# Substitutions in an antibody Fv against a Pseudohoeflea NUDIX protein

The target is a NUDIX domain-containing protein from Pseudohoeflea: MNTETPRAVSAIVRRGEHYLLVLRANPPARNMYAFPGGRVDPNEDAKTAAMRELAEETGIIATEARAYATYDLTADRQADEPHYHLTVFEVTEPGTVEPVAMDDAAALGWFRISETGKLSMPASMHACFAKLAAGRV

The starting Fv is: VH: EVQLQESGPGLVQPSQSLSITCTVSGFSGKVYRDHWVRQSPGKGLEWLGVIYTGIYKSYNAAFISRLSISKDNSKSQVFFKMNSLQTNDTAIYFCVRSYRRDYNLAYWGQGTLVTVSA VL: DVLMTQTPLSLPVSLGDQASISCRSSQTLLDYEGNNMLEWYLQKPGQSPKLLIYKLSNRYSGVPDRFSGSGSGTDFTLKISRVEAADLGVYYCFQNVRSPWTFGGGTKLEIK

In silico complex, binder last:
């Protein structure tokens, strides 16, 4: 009867005051930064999906993840497009692995919150960094 | 060049388990996912599940109670196991490889026919 | 489940004709990045399916430019501008964004 609303996930990796962002490659791509992430695949819970996408995109193996925020991705699309629920997770990871961009031409960067205002990012990413900034004050 | 080859039992009796091994060669240096797909006269093509790098897996909910996918990277093998087979599980079973970002099913084995017959 | 309905079930053609194959989904197929996650596959007799088109309109490596994919909403089309003998077989649409991922029932392209 009902088809589940599609779900997306992302992972906040913080080391010190820096946050890990991935530059999305979209052939001929969207050039926006976001947290590592992707879709929740069939019969996969959202926490597992976030940790899996982080591992696949960056090589970082998280040991825990906890939900931090949820966003409706309608603001990132035209009004008549389907809605997605994005759940953003904060992860716990050893900090010992240097992340690498995967072979799909994605780039990685470490950014302070103060540096993110000038980045090309989806609206949900700007909202998420605003929330992170408020929590640190 | 990437090659995938399935090795399975051919004939299985009802209520028994099916095990298929996929041997993969020719891959180097990329992040990939390994899927299983079957093709039957009654239901056509059906996506069954995927195994990612490491321990992560995702299954079609219709099969999750009887399906297990695993892999041994040291042998370049992917394993498919399905329990409690019935005659409508008769199909050609394919192992399929995708690269991570595209989700596209780009590399297929030749398939192995599994017949479930009393 | 997302139902993928293909029409026609069988499409007889002469070599050199243009062919058009339709796929209709019961839901939209957009991912969270706005990509339309509709794919097309060709299965020739006795062979495995081969990827032709991914993300609606992108030709996979080695696929001739006479193949083109298009669509919007829930309606999708594969066109072959000049059918060759190598193009005969069964065409499948596939979606990989809605759980579970599903194929269409197939369209057989054959000589009339």
């Amino acid at each position: 009867m009902n088809t589940e609303t599609p779900r997306a996930v992302s992972a906040i990796v913080r080391r010190g005051e820096h946050y890990l962002l991935v530059l999305r490659a979209n052939p001929p791509a969207r050039n926006m930064y976001a947290f590592p992430g992707g879709r929740v695949d069939p019969n996969e819970d959202a926490k597992t999906a976030a940790m899996r996408e982080l591992a696949e995109e960056t090589g970082i193996i998280a040991t825990e993840a906890r939900a931090y925020a949820t966003y409706d991705l309608t603001a990132d699309r035209q009004a008549d497009e389907p809605h997605y629920h994005l759940t953003v997770f904060e992860v716990t990871e050893p900090g010992t692995v240097e992340p690498v961009a995967m072979d799909d031409a994605a780039a990685l960067g470490w950014f302070r919150i103060s540096e993110t205002g000038k980045l090309s990012m989806p609206a949900s990413m700007h909202a998420c960094f605003a929330k992170l900034a408020a929590g640190r004050v | 060049e990437v090659q995938l080859q399935e090795s399975g039992p051919g004939l299985v009796q009802p209520s028994q388990s099916l095990s298929i091994t996929c041997t993969v060669s020719g891959f180097s240096g990329k992040v990939y996912r390994d899927h299983w797909v079957r093709q039957s006269p009654g239901k056509g093509l059906e996506w069954l599940g995927v195994i990612y790098t490491g321990i992560y897996k995702s299954y079609n909910a219709a099969f999750i109670s009887r399906l297990s996918i695993s892999k041994d990277n040291s042998k370049s093998q992917v394993f498919f196991k399905m329990n409690s087979l019935q005659t409508n599980d008769t199909a050609i079973y394919f192992c399929v490889r995708s690269y991570r970002r595209d989700y596209n099913l780009a590399y297929w084995g030749q398939g192995t026919l599994v017949t479930v017959s009393a | 489940d997302v139902l993928m309905t293909q029409t026609p079930l069988s499409l007889p053609v002469s070599l050199g004709d243009q062919a058009s194959i339709s796929c209709r989904s019961s839901q939209t197929l957009l991912d969270y990045e706005g990509n339309n996650m509709l794919e097309w596959y060709l299965q020739k007799p006795g062979q495995s399916p081969k990827l032709l088109i991914y993300k609606l309109s992108n030709r996979y490596s080695g696929v001739p430019d006479r193949f083109s994919g298009s669509g919007s909403g829930t309606d999708f089309t594969l066109k072959i501008s000049r059918v060759e003998a190598a193009d005969l077989g069964v065409y499948y649409c596939f979606q990989n964004v809605r759980s579970p991922w599903t194929f269409g029932g197939g369209t057989k392209l054959e000589i009339k």

The site includes a target helix carrying R52, E53, E56 and E57, strand residue R39, the D41–N43 loop, and loop residues around Y84 and D104. Numbering is sequential along each chain. Every structure and every verdict on binding here comes from computation, not experiment. Each mutant is built on, and compared with, the baseline: the best design so far.

## 1. Heavy-chain Y52E and Y103K

This mutant scores far below the starting design. Both tyrosines originally hydrogen-bond to target D41, with Y52 also lying against target R52 and E56. The mutant has no reliable pose. Glutamate beside acidic D41 and E56 is a plausible problem, but the substitutions cannot be separated.

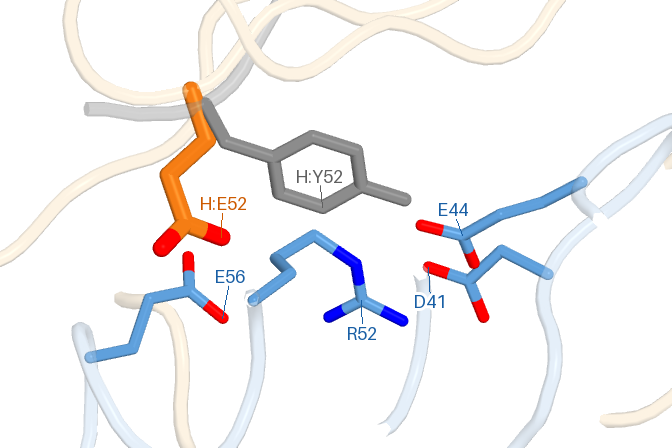
Heavy-chain Y52E overlaid on the earlier pose near target D41, R52 and E56, with the old side chain gray, the new one orange and target residues blue. Dashes in these pictures mark polar contacts in a single prediction; only those that persist from model to model count as bonds in the text.

## 2. Heavy-chain T53I and I55P

The modelled interface improves, and both substitutions enter the baseline. Neither original residue makes a steady contact. I53 now rests against target A55 and E56, plausibly adding nonpolar contact along the helix, while P55 could help by stiffening the loop. The gain comes despite heavy-chain Y103 losing its hydrogen bond to target D41.

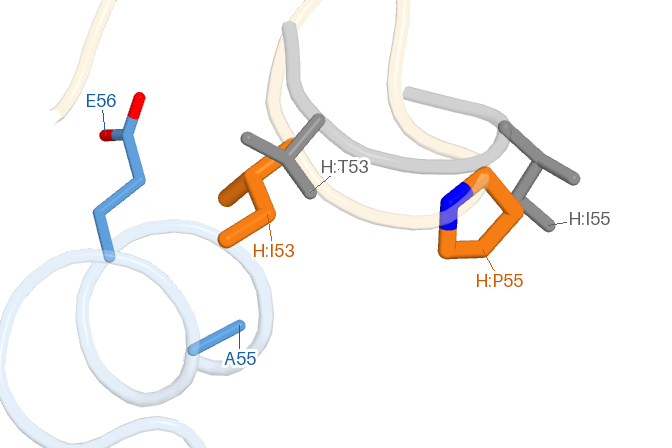
Heavy-chain T53I and I55P with target A55 and E56.

## 3. Heavy-chain S58V, R100H and R101H, light-chain Y32H

The result falls far below the baseline. Heavy-chain R100 forms salt bridges with target E53, E56 and E57; histidine, shorter and mostly neutral, keeps none. V58 trades serine's hydrogen bond to the target P42 backbone for packing on N43 and E44. H101 gains a hydrogen bond to target D103, and light-chain H32 keeps most of tyrosine's neighbors. Lost charge pairing is a likely contributor.

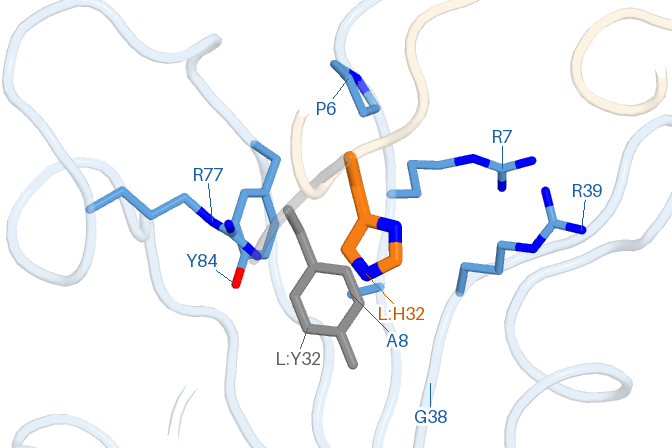
Light-chain Y32H with target A8, G38, R39 and Y84.

## 4. Heavy-chain L105F, light-chain Q27N, V97W and P100N

This mutant scores above the baseline, and all four substitutions carry forward. Light-chain V97 only grazes the target, whereas the larger W97 reaches across target P6 and R39. Light-chain N100 hydrogen-bonds to target N43, which proline's side chain cannot do, and N27 swaps packing on target T3 for a hydrogen bond to the N2 backbone. Heavy-chain position 105 stays out of steady contact. The new light-chain contacts probably share the credit.

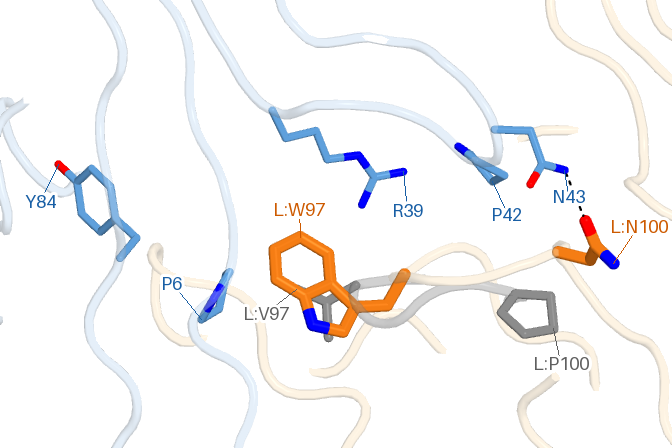
Light-chain V97W and P100N with target P6, R39, P42 and N43.

## 5. Heavy-chain V31I, light-chain N27D

Here the modelled interface deteriorates. I31 keeps valine's contacts with target E56 and M102 and adds D103, but D27 loses the hydrogen bond to the target N2 backbone. Light-chain Y32 also loses a hydrogen bond to the target R39 backbone. The contacts do not single out a cause.

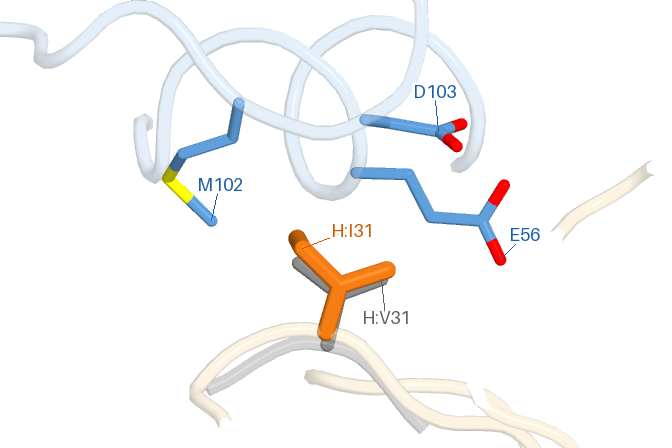
Heavy-chain V31I with target E56, M102 and D103.

## 6. Heavy-chain I53F, G54Q and P55V

The three together score below the baseline. F53 gives up isoleucine's packing on target A55 and E56, although Q54 picks up A55. V55 loses proline's faint contact with target I61. The ring may fit poorly here, and replacing glycine and proline together may alter the turn.

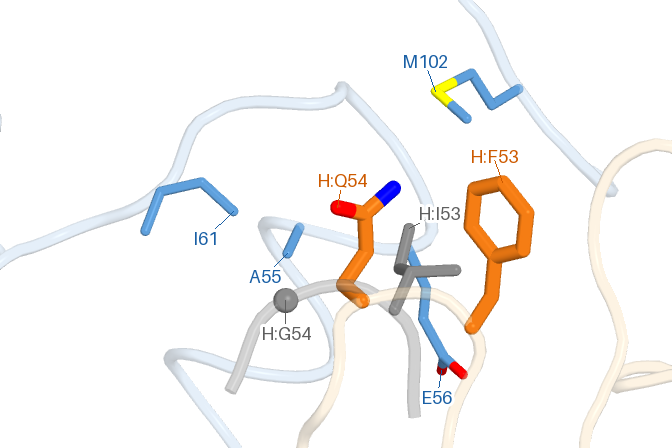
Heavy-chain I53F and G54Q with target A55, E56 and I61.

## 7. Heavy-chain R33N and Y59Q

The modelled interface deteriorates sharply. R33 bridges target D41 and E56, while the short, neutral N33 merely brushes E56. Q59 retains the backbone hydrogen bond to target N43. That points to the lost salt bridges, which seem to outweigh any relief from removing a positive charge near target R52.

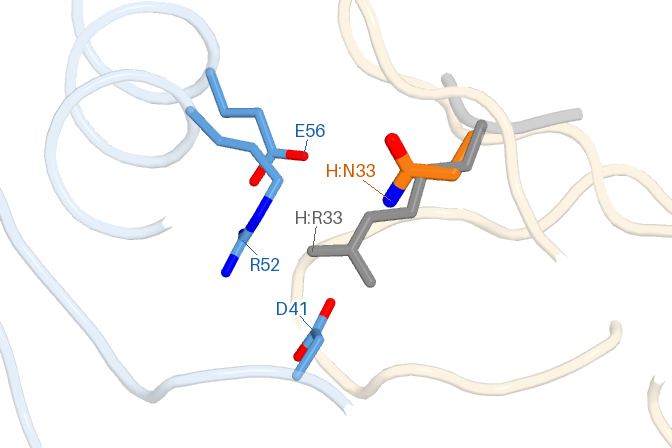
Heavy-chain R33N with target D41, R52 and E56.

## 8. Heavy-chain I53L, light-chain Y32F

This pair scores about level with the baseline and is not kept. L53 holds target E56 but loses A55. F32 cannot hydrogen-bond to the target R39 backbone, yet keeps the ring against A8, P28, R39 and Y84 and adds P6. Unless the substitutions offset each other, the ring matters more than its hydroxyl.

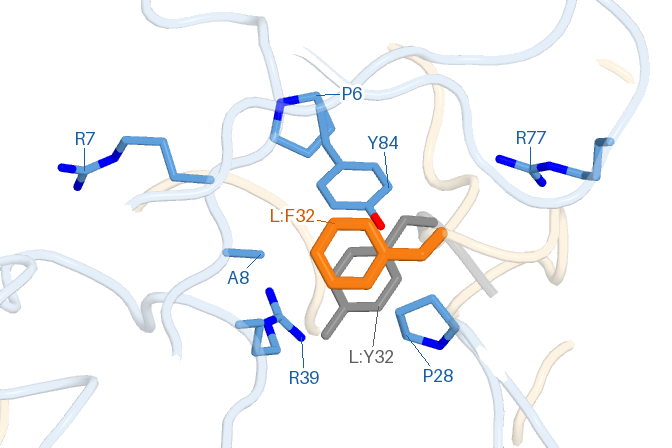
Light-chain Y32F with target P6, A8, P28, R39 and Y84.

## 9. Heavy-chain Y52F, S58D and Y59W, light-chain S99P

This combination lands far below the baseline. No dependable pose emerges, so the new contacts are unknown. F52 lacks the hydroxyl that bonds to target D41, and D58 puts a negative charge near target D41 and E44, where serine bonds to the P42 backbone. Either could hurt. Previously, Y59 bonds to target N43 through its backbone and light-chain S99 only skims target P42.

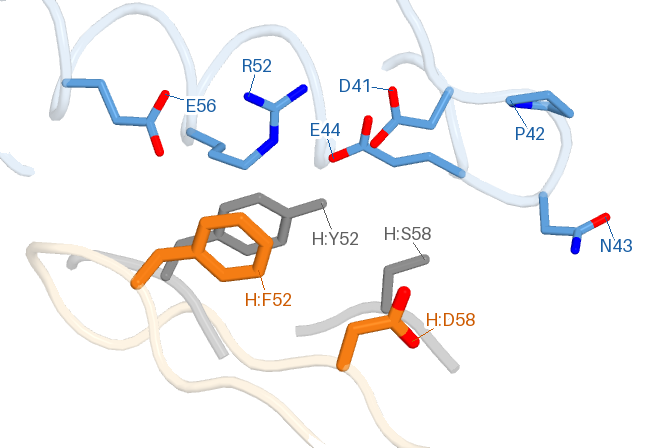
Heavy-chain Y52F and S58D with target D41, P42, E44 and R52.

## 10. Heavy-chain Y56N and S58R

The mutant scores far below the baseline, and its pose is too uncertain to read. Y56 covers target M51, R52 and A55, a surface asparagine is probably too small and polar to cover. Arginine may be too bulky for serine's place beside target P42.

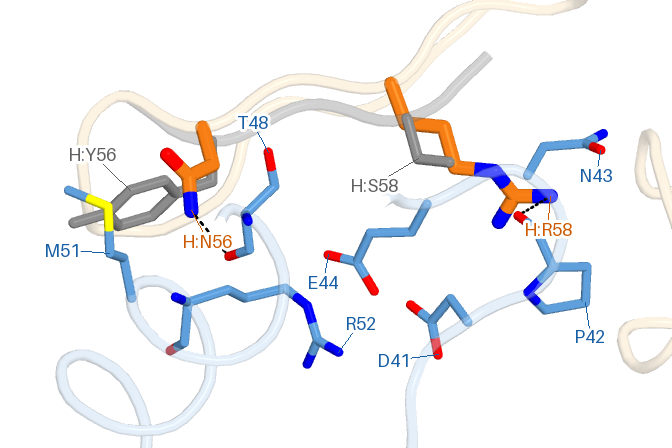
Heavy-chain Y56N and S58R with target P42, T48, M51 and R52.

## 11. Heavy-chain P55A, light-chain N100S

The modelled interface deteriorates. S100 preserves the hydrogen bond to target N43, and A55 loses only a glancing contact with target I61. Elsewhere, heavy-chain W47 leaves target P42 and light-chain Y32 leaves target R39. A looser heavy-chain loop might contribute, but the local contacts explain little.

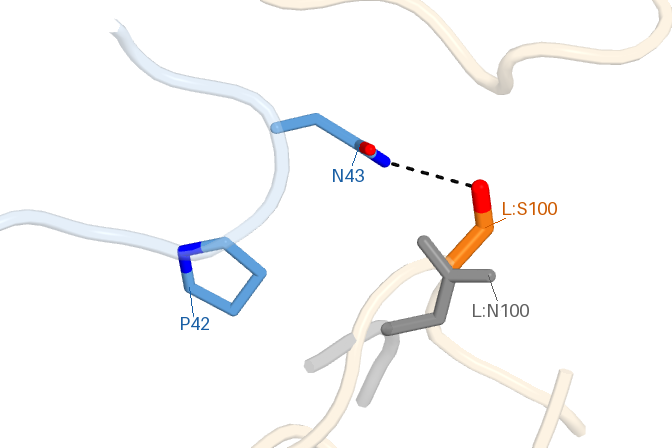
Light-chain N100S with target P42 and N43.

## 12. Heavy-chain Y56F and Y59W, light-chain R98T

This mutant scores above the baseline and replaces it. F56 keeps target M51, R52 and A55 and adds T48, consistent with a patch that suits a nonpolar ring. W59 retains the backbone hydrogen bond to target N43. Light-chain T98 exchanges a hydrogen bond to the target E4 backbone for packing on P6.

Elsewhere, heavy-chain R101 gains a salt bridge with target E57, and light-chain T28 and L30 gain contacts with target P82 and Y84. Y59W also appears in mutant 9, so it is evidently tolerable in the right company.

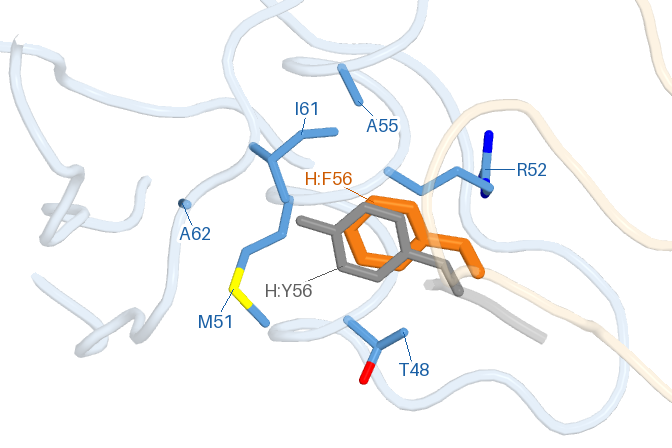
Heavy-chain Y56F with target T48, M51, R52 and A55.

## 13. Heavy-chain G54T and P55D, light-chain N27F and D31Y

These substitutions score below the baseline, and the pose shifts. T54 gains target R52 and F27 gains target N2 and E4. However, D55 loses proline's packing on target I61, Y31 loses the backbone hydrogen bond to target R77, and heavy-chain F56 comes off target R52. The new contacts apparently fail to repay the disrupted ones.

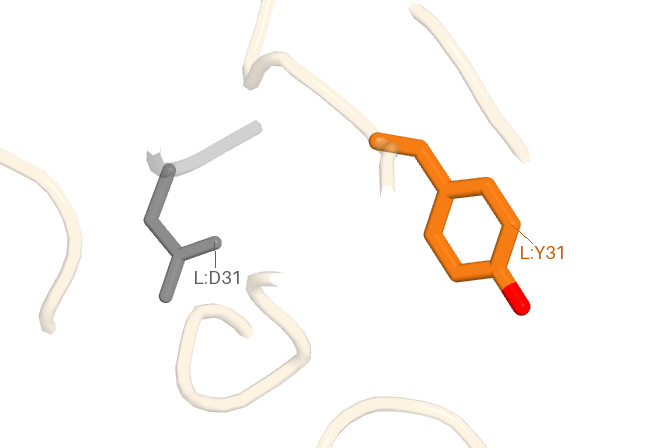
Light-chain D31Y, with the old binder overlaid on the new pose and no target residue near enough to draw.

## 14. Light-chain L30E and Y32L

The modelled interface deteriorates. E30 loses leucine's packing on target P82 and its backbone hydrogen bond to Y84. L32 keeps only target Y84, giving up A8, R39 and L73. Compared with phenylalanine in mutant 8, this suggests that hydrophobicity alone is insufficient at position 32, though L30E may share the blame.

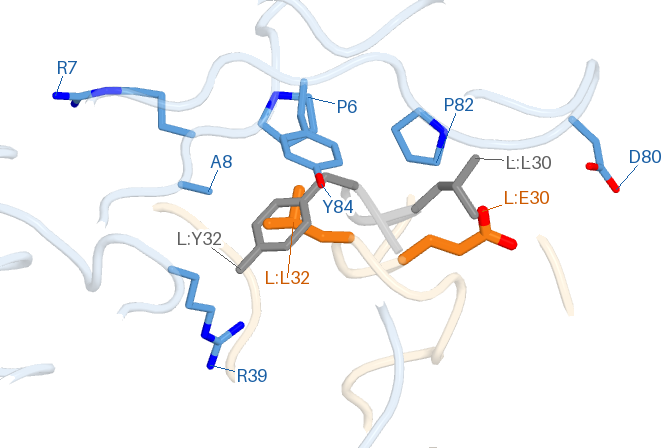
Light-chain Y32L and L30E with target A8, R39, P82 and Y84.

## 15. Heavy-chain Y52I and I53Y, light-chain Y32W and W97Y

The mutant scores far below the baseline. I52 still touches target R52 but loses the D41 hydrogen bond, and Y53 keeps target A55 but loses E56. Light-chain W32 keeps its packing but loses its hydrogen bond to the target R39 backbone. Y97 gains a backbone hydrogen bond to target R39 while surrendering tryptophan's packing on P6, R39 and Y84. Every mutant replacing heavy-chain Y52 drops steeply, which implicates its hydrogen bond, although none changes it alone.

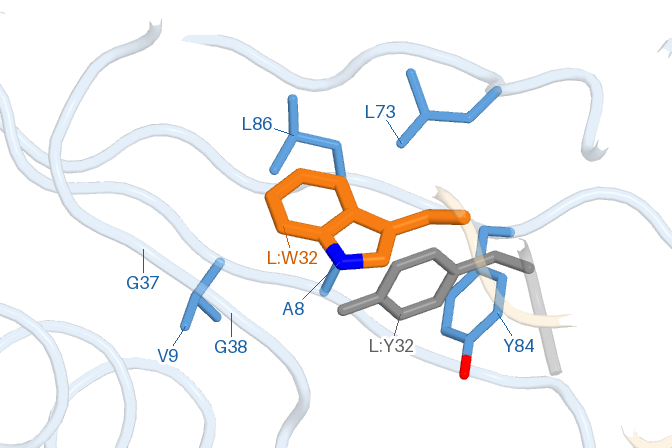
Light-chain Y32W with target A8, G38, L73 and Y84.

## The final design

Mutant 12 is the best overall, scoring far above the start with a confidently predicted interface. It carries heavy-chain T53I, I55P, Y56F, Y59W and L105F, plus light-chain Q27N, V97W, R98T and P100N.

Its sequence is: VH: EVQLQESGPGLVQPSQSLSITCTVSGFSGKVYRDHWVRQSPGKGLEWLGVIYIGPFKSWNAAFISRLSISKDNSKSQVFFKMNSLQTNDTAIYFCVRSYRRDYNFAYWGQGTLVTVSA VL: DVLMTQTPLSLPVSLGDQASISCRSSNTLLDYEGNNMLEWYLQKPGQSPKLLIYKLSNRYSGVPDRFSGSGSGTDFTLKISRVEAADLGVYYCFQNWTSNWTFGGGTKLEIK

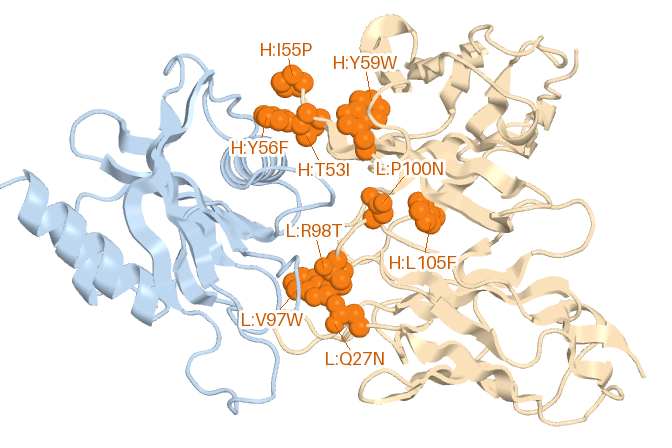
The final complex, with the target pale blue, the binder pale orange and side chains that differ from the start as orange spheres.

## What this target wants

Since every mutant combines substitutions, these preferences are inferences. On the heavy chain, the predictions favor positive charge facing the acidic residues: R33 for target D41 and E56, and R101 for target E53, E57 and D103. R100 forms salt bridges early on but has no steady contact in the final model. They also favor Y52 with its hydroxyl toward target D41, an aliphatic residue at 53, the G54–P55 turn, and an aromatic ring at 56 against the helix.

On the light chain, the predictions favor tyrosine or phenylalanine at 32 against target A8, R39 and Y84, tryptophan at 97 across target P6, R39 and Y84, leucine at 30 beside target P82, and a hydrogen-bonding residue at 100 for target N43.

They argue against removing the heavy-chain arginines, replacing heavy-chain Y52, S58 or P55, putting a large ring at heavy-chain 53, or giving up aromatic packing at heavy-chain 56 and light-chain 32.